# Mutations in a minibinder directed at an Oscillospiraceae lysophospholipase L1

The starting design is a helical minibinder of 73 residues, modelled against lysophospholipase L1 from Oscillospiraceae, possibly a single domain of that protein. All structures and binding effects described here are computed predictions, not experimental measurements.

Target sequence: MKRLTQIQVLGDSVLKGVQVDPATNRYITKNEIDIPALEREFGLVVRNQSHFGATCVKGARLLDRLLSRAEPCDAVVMDFGGNDCDYTWPEIAADPAGTHQPHVPPTEFKERYRTMIRKIQERDMVPVLVTLPPLEPQRFFDWWCKDLDQPAVRRWLGGISNIYAHQEHYSRIVEQVAREEGAALVDVRGTFLNHGHLETLICADGTHPNSAGQELITQAFREFGLRWEKALRQQTA

Starting design: DEDNVAFLRDFNYDELIDAGIFLASQFKARYQAIAGNTTDLDEKLEKGEEYFGQFSYDELVAMAAEVMSRYFR

Structure prediction before any mutation:
Amino acid sequence: MKRLTQIQVLGDSVLKGVQVDPATNRYITKNEIDIPALEREFGLVVRNQSHFGATCVKGARLLDRLLSRAEPCDAVVMDFGGNDCDYTWPEIAADPAGTHQPHVPPTEFKERYRTMIRKIQERDMVPVLVTLPPLEPQRFFDWWCKDLDQPAVRRWLGGISNIYAHQEHYSRIVEQVAREEGAALVDVRGTFLNHGHLETLICADGTHPNSAGQELITQAFREFGLRWEKALRQQTA
Amino acid sequence: DEDNVAFLRDFNYDELIDAGIFLASQFKARYQAIAGNTTDLDEKLEKGEEYFGQFSYDELVAMAAEVMSRYFR
Repeated sequence: MKRLTQIQVLGDSVLKGVQVDPATNRYITKNEIDIPALEREFGLVVRNQSHFGATCVKGARLLDRLLSRAEPCDAVVMDFGGNDCDYTWPEIAADPAGTHQPHVPPTEFKERYRTMIRKIQERDMVPVLVTLPPLEPQRFFDWWCKDLDQPAVRRWLGGISNIYAHQEHYSRIVEQVAREEGAALVDVRGTFLNHGHLETLICADGTHPNSAGQELITQAFREFGLRWEKALRQQTA
Repeated sequence: DEDNVAFLRDFNYDELIDAGIFLASQFKARYQAIAGNTTDLDEKLEKGEEYFGQFSYDELVAMAAEVMSRYFR
């Protein structure tokens, strides 16, 4: 393992710092993930290329663009899954008896992550995967299905809790592929679950972490950084 | 509305294309009303970046902001 200094982040709206303003119910970019503090503590230079709505398909294109450049990079942080596991809810509402696929089905999601990890490792860089912050499933349903035939969507879902369970499945895939391919992992989901009272960490859209949730994301990355430095010292001692 | 525009102007062009595809897929009826409802939106969504990449930065912002404005009244 090696010292990490030059960091590229390929993520979605979670690491972009998108929130819902509780006063207006409108989206804002209010990134309170304290990247500058992490940069100071660990001696990092972080370039954050997180995109609202990005899936791992977009992530793969961003990675290819990154790898085509001869810029210094020690690690690539990848935060995908939230949009990959999502559905096009109007289609479900219009055909609740039908079959519907998430935007990137689980097998494809895992295989694309495996490919990205291997491309990073081939360049002697460290792939760092991020688990998914939990959803608040009732808020999620109320927000994203507001203008839809909600009884029809509920019939397809079988239960609101399946919104949470389905997204959890993708977070477990991230953990699994990181373990299988020897990638590093920042366990954001675990940090949220350890805190408890998830309703206090998630915006009104049931999707995006609020300011308190973003503090926990900072904490998860800080704990990872401390573990990495400890392992590096033990390797070289 | 100006708050939605401010949010979207934090996005780069590539990001606005992704946002446009997302909003069109989740809010089809509102998007079609804005786009003149003369196009097959399902075909446009299948084309994805090929279709949405034909719009300028300002056009993508305006279309996305209008969809968001009608959703968050």

The binder's first helix rests on a target strand around Tyr27, while its second runs past target His51, Phe52 and Trp144. Acidic binder residues pair with target Lys16, Arg26, Lys58 and Arg61, and the binder's C-terminal end lies against target Trp143. Each mutant is compared with the reference, meaning the best design up to that point.

## Aspartate 3 to alanine and aspartate 14 to glutamate

The Ala3/Glu14 mutant is a better predicted binder than the starting design and becomes the reference. In binder helix 2, Asp14 lies against target His51 and forms a salt bridge with Lys58. The longer glutamate gives up the histidine contact but reaches both Lys58 and Arg65. In helix 1, Ala3 only grazes target Arg26, which now packs against binder Asp1. The added charge pairing plausibly explains the gain, although the two mutations are not separated.

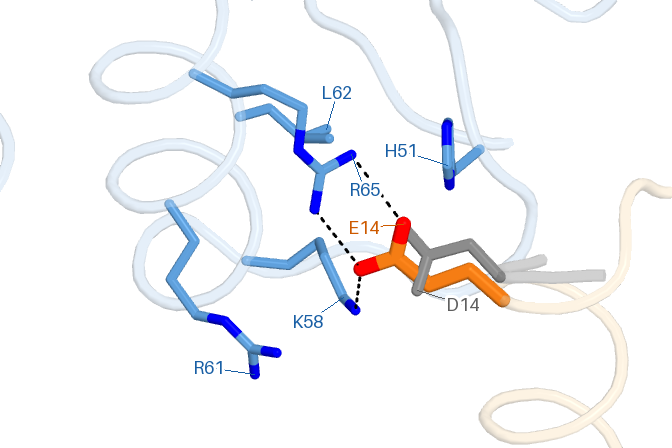
Aspartate 14 to glutamate near target His51, Lys58, Arg61 and Arg65, with the old side chain gray, the new one orange and target residues blue. Throughout, dashed lines are the polar contacts of just the one model drawn; a bond that most other predictions lack is treated as absent in the text.

## Asparagine 4 to threonine and aspartate 18 to proline

With Thr4 and Pro18, the design is a much poorer predicted binder and has no reliable placement on the target. Binder Asp18 in the reference pairs with target Lys58, whereas Asn4 merely brushes target Arg26. Proline removes that charge and probably distorts helix 2, making it the likelier cause.

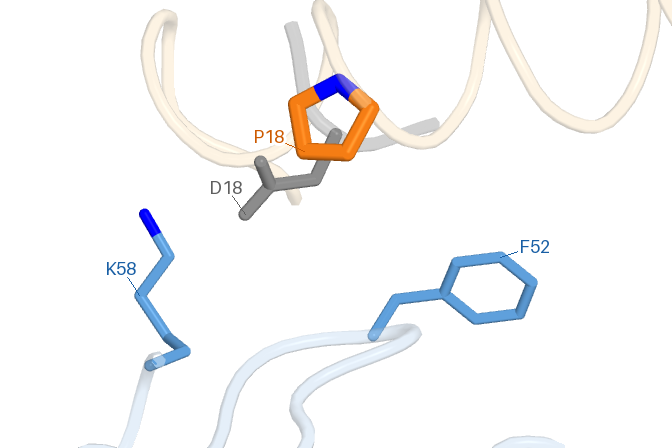
Aspartate 18 to proline, overlaid on the reference pose beside target Phe52 and Lys58.

## Aspartate 18 to glutamate and phenylalanine 72 to lysine

Introducing Glu18 and Lys72 gives a poorer predicted binder. Glu18 keeps the salt bridge to target Lys58 and adds Arg61. In the binder's tail, however, Phe72 lies against target Asn25, Arg26, Tyr27 and Trp143, and lysine makes only glancing contact with Arg26 and Lys146. Losing the aromatic packing may outweigh the new charge pair.

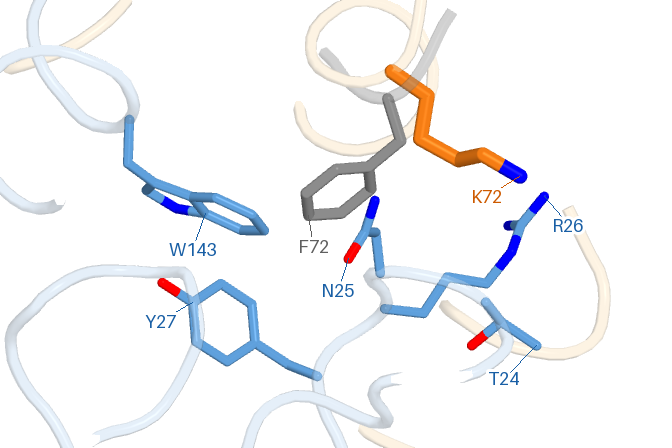
Phenylalanine 72 to lysine beside target Asn25, Arg26, Tyr27 and Trp143.

## Phenylalanine 11 to leucine and glutamate 14 to alanine

The Leu11/Ala14 combination is a far poorer predicted binder, and its position on the target is uncertain. Phe11, in the loop after binder helix 1, packs against target Lys16 and Phe52. Leucine lacks its flat ring, and alanine cannot replace the salt bridges of Glu14. Either loss could be responsible.

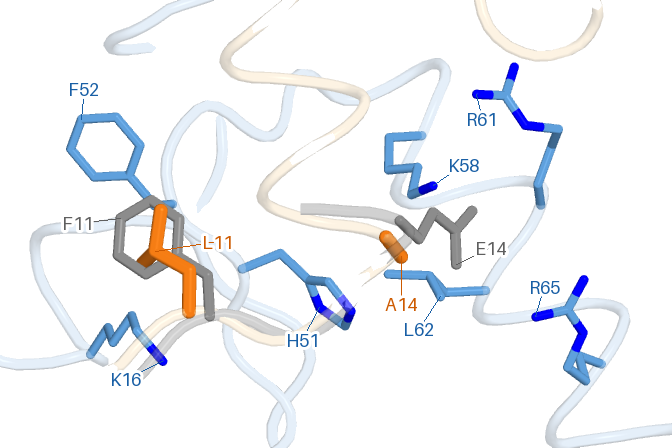
Phenylalanine 11 to leucine and glutamate 14 to alanine, with target Lys16, Phe52, Lys58 and Arg65.

## Aspartate 18 to phenylalanine and phenylalanine 72 to leucine

A much poorer predicted binder results from Phe18 together with Leu72. No dependable complex emerges. The mutant replaces a charged partner of target Lys58 with a bulky nonpolar ring and removes the ring next to target Tyr27 and Trp143; both changes may contribute.

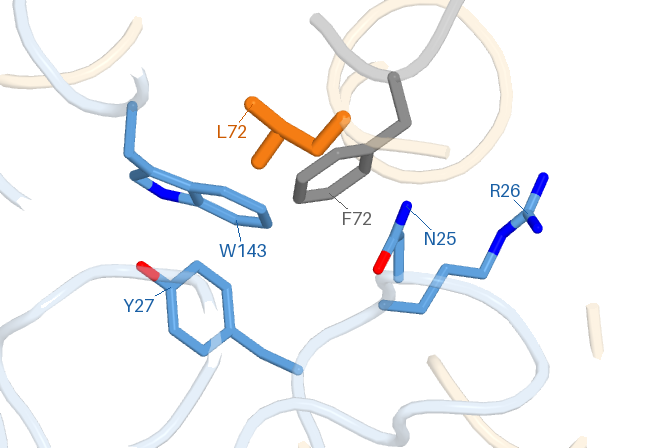
Phenylalanine 72 to leucine, overlaid on the reference pose near target Arg26, Tyr27 and Trp143.

## Phenylalanine 11 to tyrosine

Tyr11 alone makes the design a far poorer predicted binder, with no trustworthy binding arrangement. The only addition is a hydroxyl on the ring that meets target Lys16 and Phe52. This suggests a close-fitting site with little tolerance for extra length or polarity.

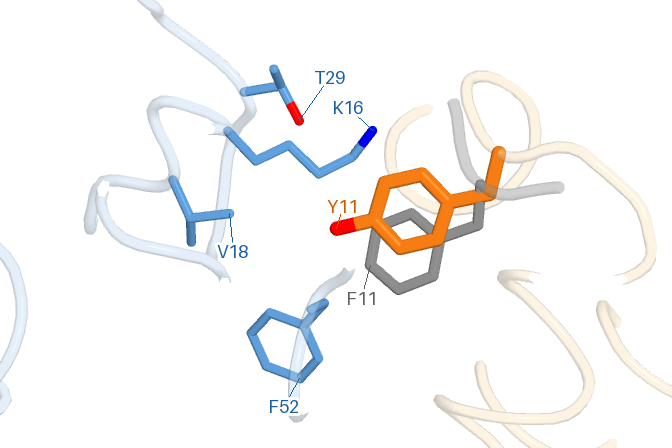
Phenylalanine 11 to tyrosine among target Lys16, Val18, Thr29 and Phe52.

## Phenylalanine 7 to isoleucine and phenylalanine 72 to tyrosine

The mutant carrying Ile7 and Tyr72 is a much poorer predicted binder and cannot be placed with confidence. Phe7, in binder helix 1, sits against a largely hydrophobic patch of target Val18, Tyr27, Ile28 and Phe52. A smaller, branched isoleucine may fill it badly, though the new hydroxyl at binder position 72 could also interfere.

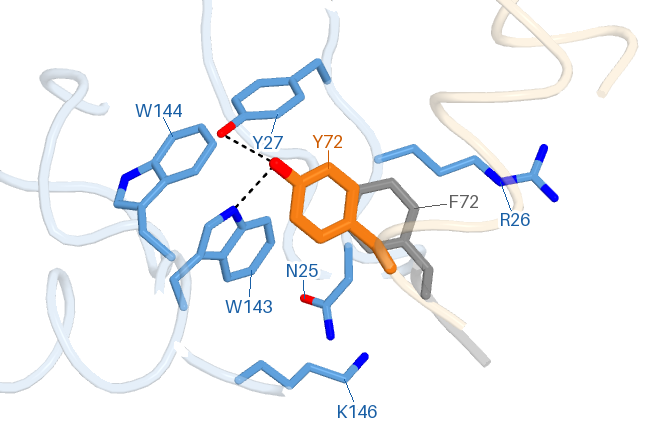
Phenylalanine 72 to tyrosine near target Arg26, Tyr27, Trp143 and Trp144.

## Tyrosine 71 to tryptophan

With Trp71, predicted binding is essentially unchanged, and the reference is retained. Tyr71, in binder helix 5, packs against target Trp143 and Lys146 and hydrogen bonds to the Trp143 backbone. Tryptophan loses that bond and the lysine packing but touches both Trp143 and Trp144. The binder backbone still bonds to Lys146, and the exchanges appear to balance.

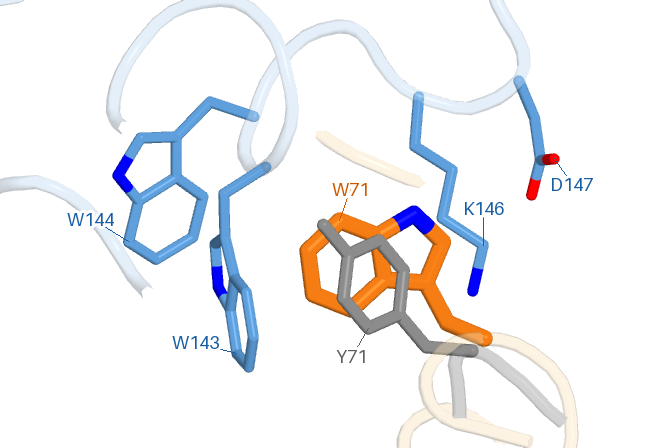
Tyrosine 71 to tryptophan beside target Trp143, Trp144, Lys146 and Asp147.

## Glutamate 14 to arginine

Reversing the charge with Arg14 yields a far poorer predicted binder. The arginine lies against target His51, but places a positive charge close to Lys58 and Arg65, the former partners of Glu14. Binder Glu15 and Gln26 also lose hydrogen bonds to the target backbone. Repulsion from this basic helix is the likely explanation.

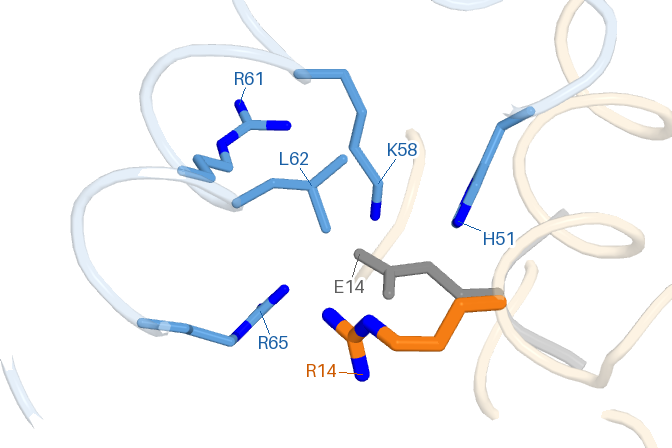
Glutamate 14 to arginine facing target His51, Lys58, Arg61 and Arg65.

## Arginine 30 to tyrosine

The Tyr30 mutant is a better predicted binder and takes over as the reference. Arg30, in binder helix 3, forms a salt bridge with target Asp147 but also sits near the like-charged Lys146. Neutral tyrosine hydrogen bonds to Asp147, presumably without that penalty. Binder Tyr71 gains contacts with target Trp144 and Asp147, while binder Met68 leaves target Tyr27.

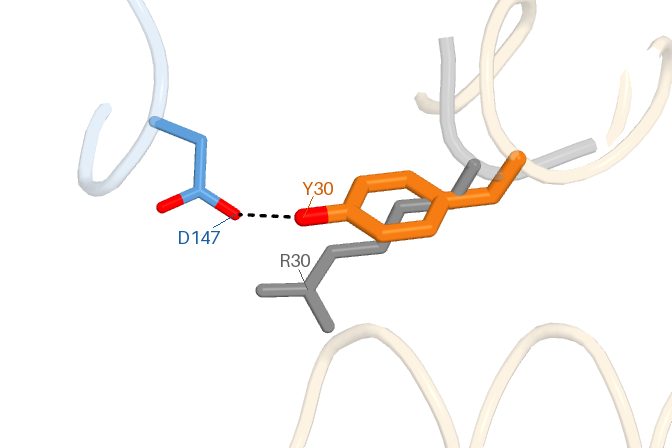
Arginine 30 to tyrosine next to target Asp147.

## Phenylalanine 11 to valine and glutamate 49 to isoleucine

Pairing Val11 with Ile49 produces a much poorer predicted binder that finds no reliable position. Valine is probably too small to stand in for the ring against target Lys16 and Phe52. In binder helix 4, isoleucine cannot form the salt bridges that Glu49 makes with target Lys58 and Arg61. The two effects cannot be disentangled.

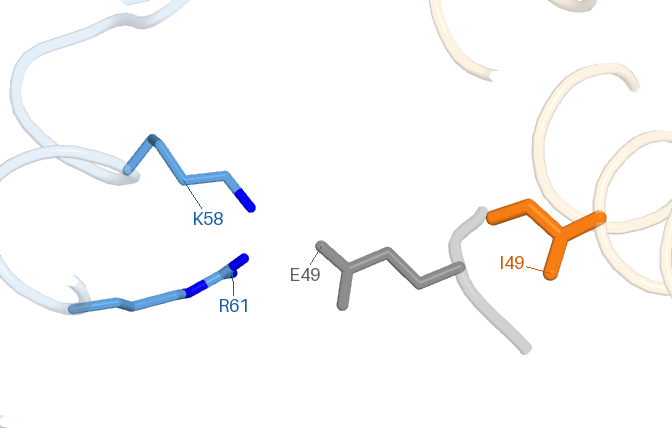
Glutamate 49 to isoleucine, overlaid on the reference pose beside target Lys58 and Arg61.

## Aspartate 1 to alanine

Ala1 makes this mutant a poorer predicted binder. The binder's N-terminal aspartate forms a salt bridge with target Arg26, which alanine scarcely reaches, and binder Ala3 also loses its packing there. Binder Glu14 and Met68 gain packing elsewhere, apparently too little to compensate.

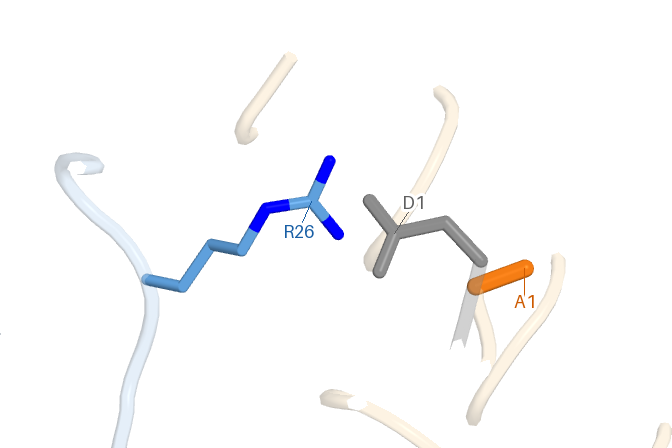
Aspartate 1 to alanine beside target Arg26.

## Phenylalanine 22 to histidine and glutamate 49 to serine

The His22/Ser49 mutant is a far poorer predicted binder, and the modelled complex is unreliable. Histidine is smaller and more polar than Phe22, which extends from binder helix 2 onto target Trp144. Serine removes the charge facing target Lys58 and Arg61. Either mutation might account for the decline.

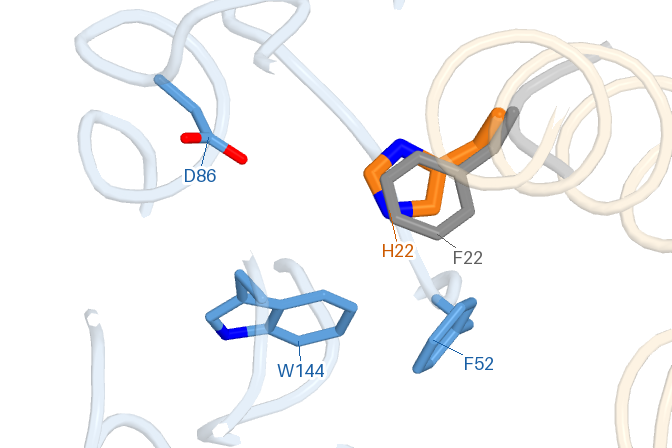
Phenylalanine 22 to histidine near target Phe52, Asp86 and Trp144.

## Phenylalanine 7 to methionine and glutamate 14 to alanine

Met7 combined with Ala14 gives a much poorer predicted binder with no well-defined placement. Flexible methionine may match the patch around target Val18 and Phe52 less well than a rigid ring. Ala14 also removes the salt bridges to target Lys58 and Arg65, so the effect of methionine itself remains unknown.

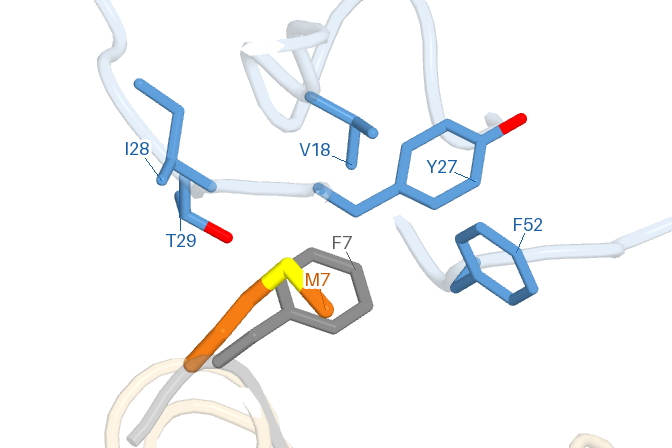
Phenylalanine 7 to methionine, overlaid on the reference pose among target Val18, Tyr27, Ile28 and Phe52.

## Serine 25 to arginine and leucine 41 to asparagine

With Arg25 and Asn41, the design is a far better predicted binder and becomes the reference. Leu41, in binder helix 4, has no consistent target contact. Asparagine packs against target Val57 and Glu108, and hydrogen bonds to Glu108 and the His103 backbone. In helix 2, Ser25 only skims target Thr88 and Pro90, whereas Arg25 lies against His103 and makes a backbone hydrogen bond to Thr88.

Binder Asp18 gains a hydrogen bond to target His51 and binder Phe22 meets target Phe52, while binder Asp10, Glu15 and Gln26 give up some polar contacts. Extending the interface toward target His103 and Glu108 probably underlies the improvement.

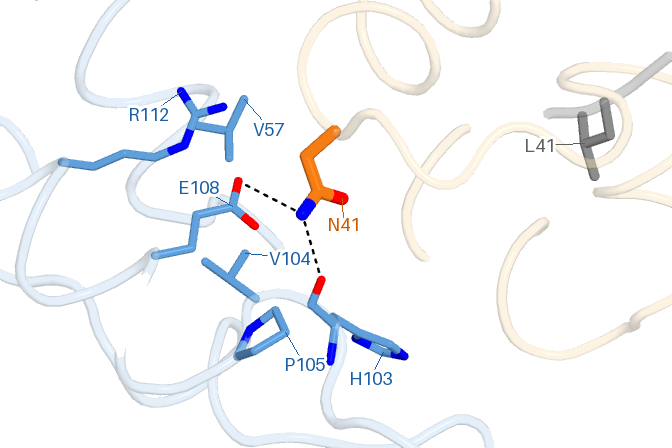
Leucine 41 to asparagine near target Val57, His103 and Glu108, with the earlier binder overlaid on the new pose.

## Arginine 25 to serine and glutamate 46 to arginine

The Ser25/Arg46 mutant is neither a better nor a poorer predicted binder, so the reference stands. Serine loses the packing against target His103 but keeps the backbone hydrogen bond to Thr88. Binder position 46, in helix 4, hardly contacts target Arg61 with either charge. Unless these mutations offset each other, the arginine at position 25 is dispensable, pointing to Asn41 as the main source of the preceding gain.

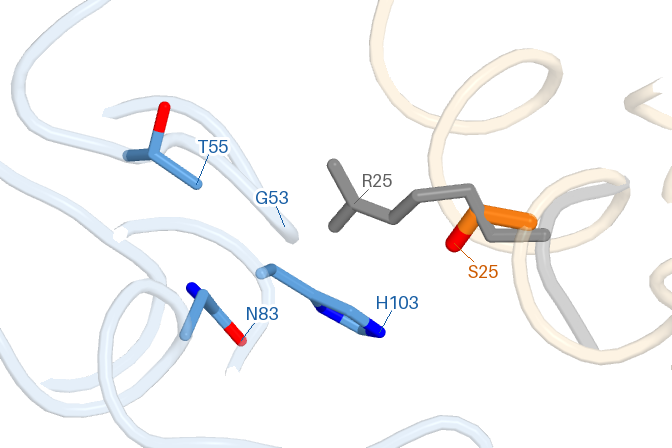
Arginine 25 to serine near target Gly53, Thr55, Asn83 and His103.

## The final design and what the target favors

The best design carries Ala3, Glu14, Arg25, Tyr30 and Asn41. It is a far better predicted binder than the starting design, and its interface is modelled with confidence.

Final sequence: DEANVAFLRDFNYEELIDAGIFLARQFKAYYQAIAGNTTDNDEKLEKGEEYFGQFSYDELVAMAAEVMSRYFR

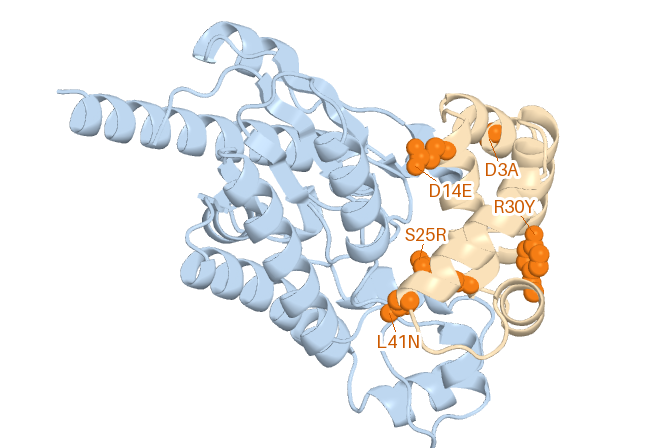
The final complex, with the target pale blue, the binder pale orange and side chains that differ from the start shown as orange spheres.

The predictions favor acidic binder residues at positions 14, 18 and 49, facing target Lys58, Arg61 and Arg65, and at position 1, facing target Arg26. They also favor retaining the binder's phenylalanines at 7, 11, 22 and 72 against the surface that includes target Tyr27, Phe52 and Trp144. The evidence is most direct for positions 1, 11 and 14, since the others change only in pairs.

Binder position 41 appears to suit a small polar amide that can bond to target His103 and Glu108. Neutral tyrosine is preferred to arginine at binder position 30, although its bond to target Asp147 does not persist in the final model. Position 71 accepts tyrosine or tryptophan, and positions 25 and 46 seem tolerant. The predictions disfavor positive charge at position 14, even an added hydroxyl at 11, loss of the N-terminal aspartate and, probably, proline within helix 2.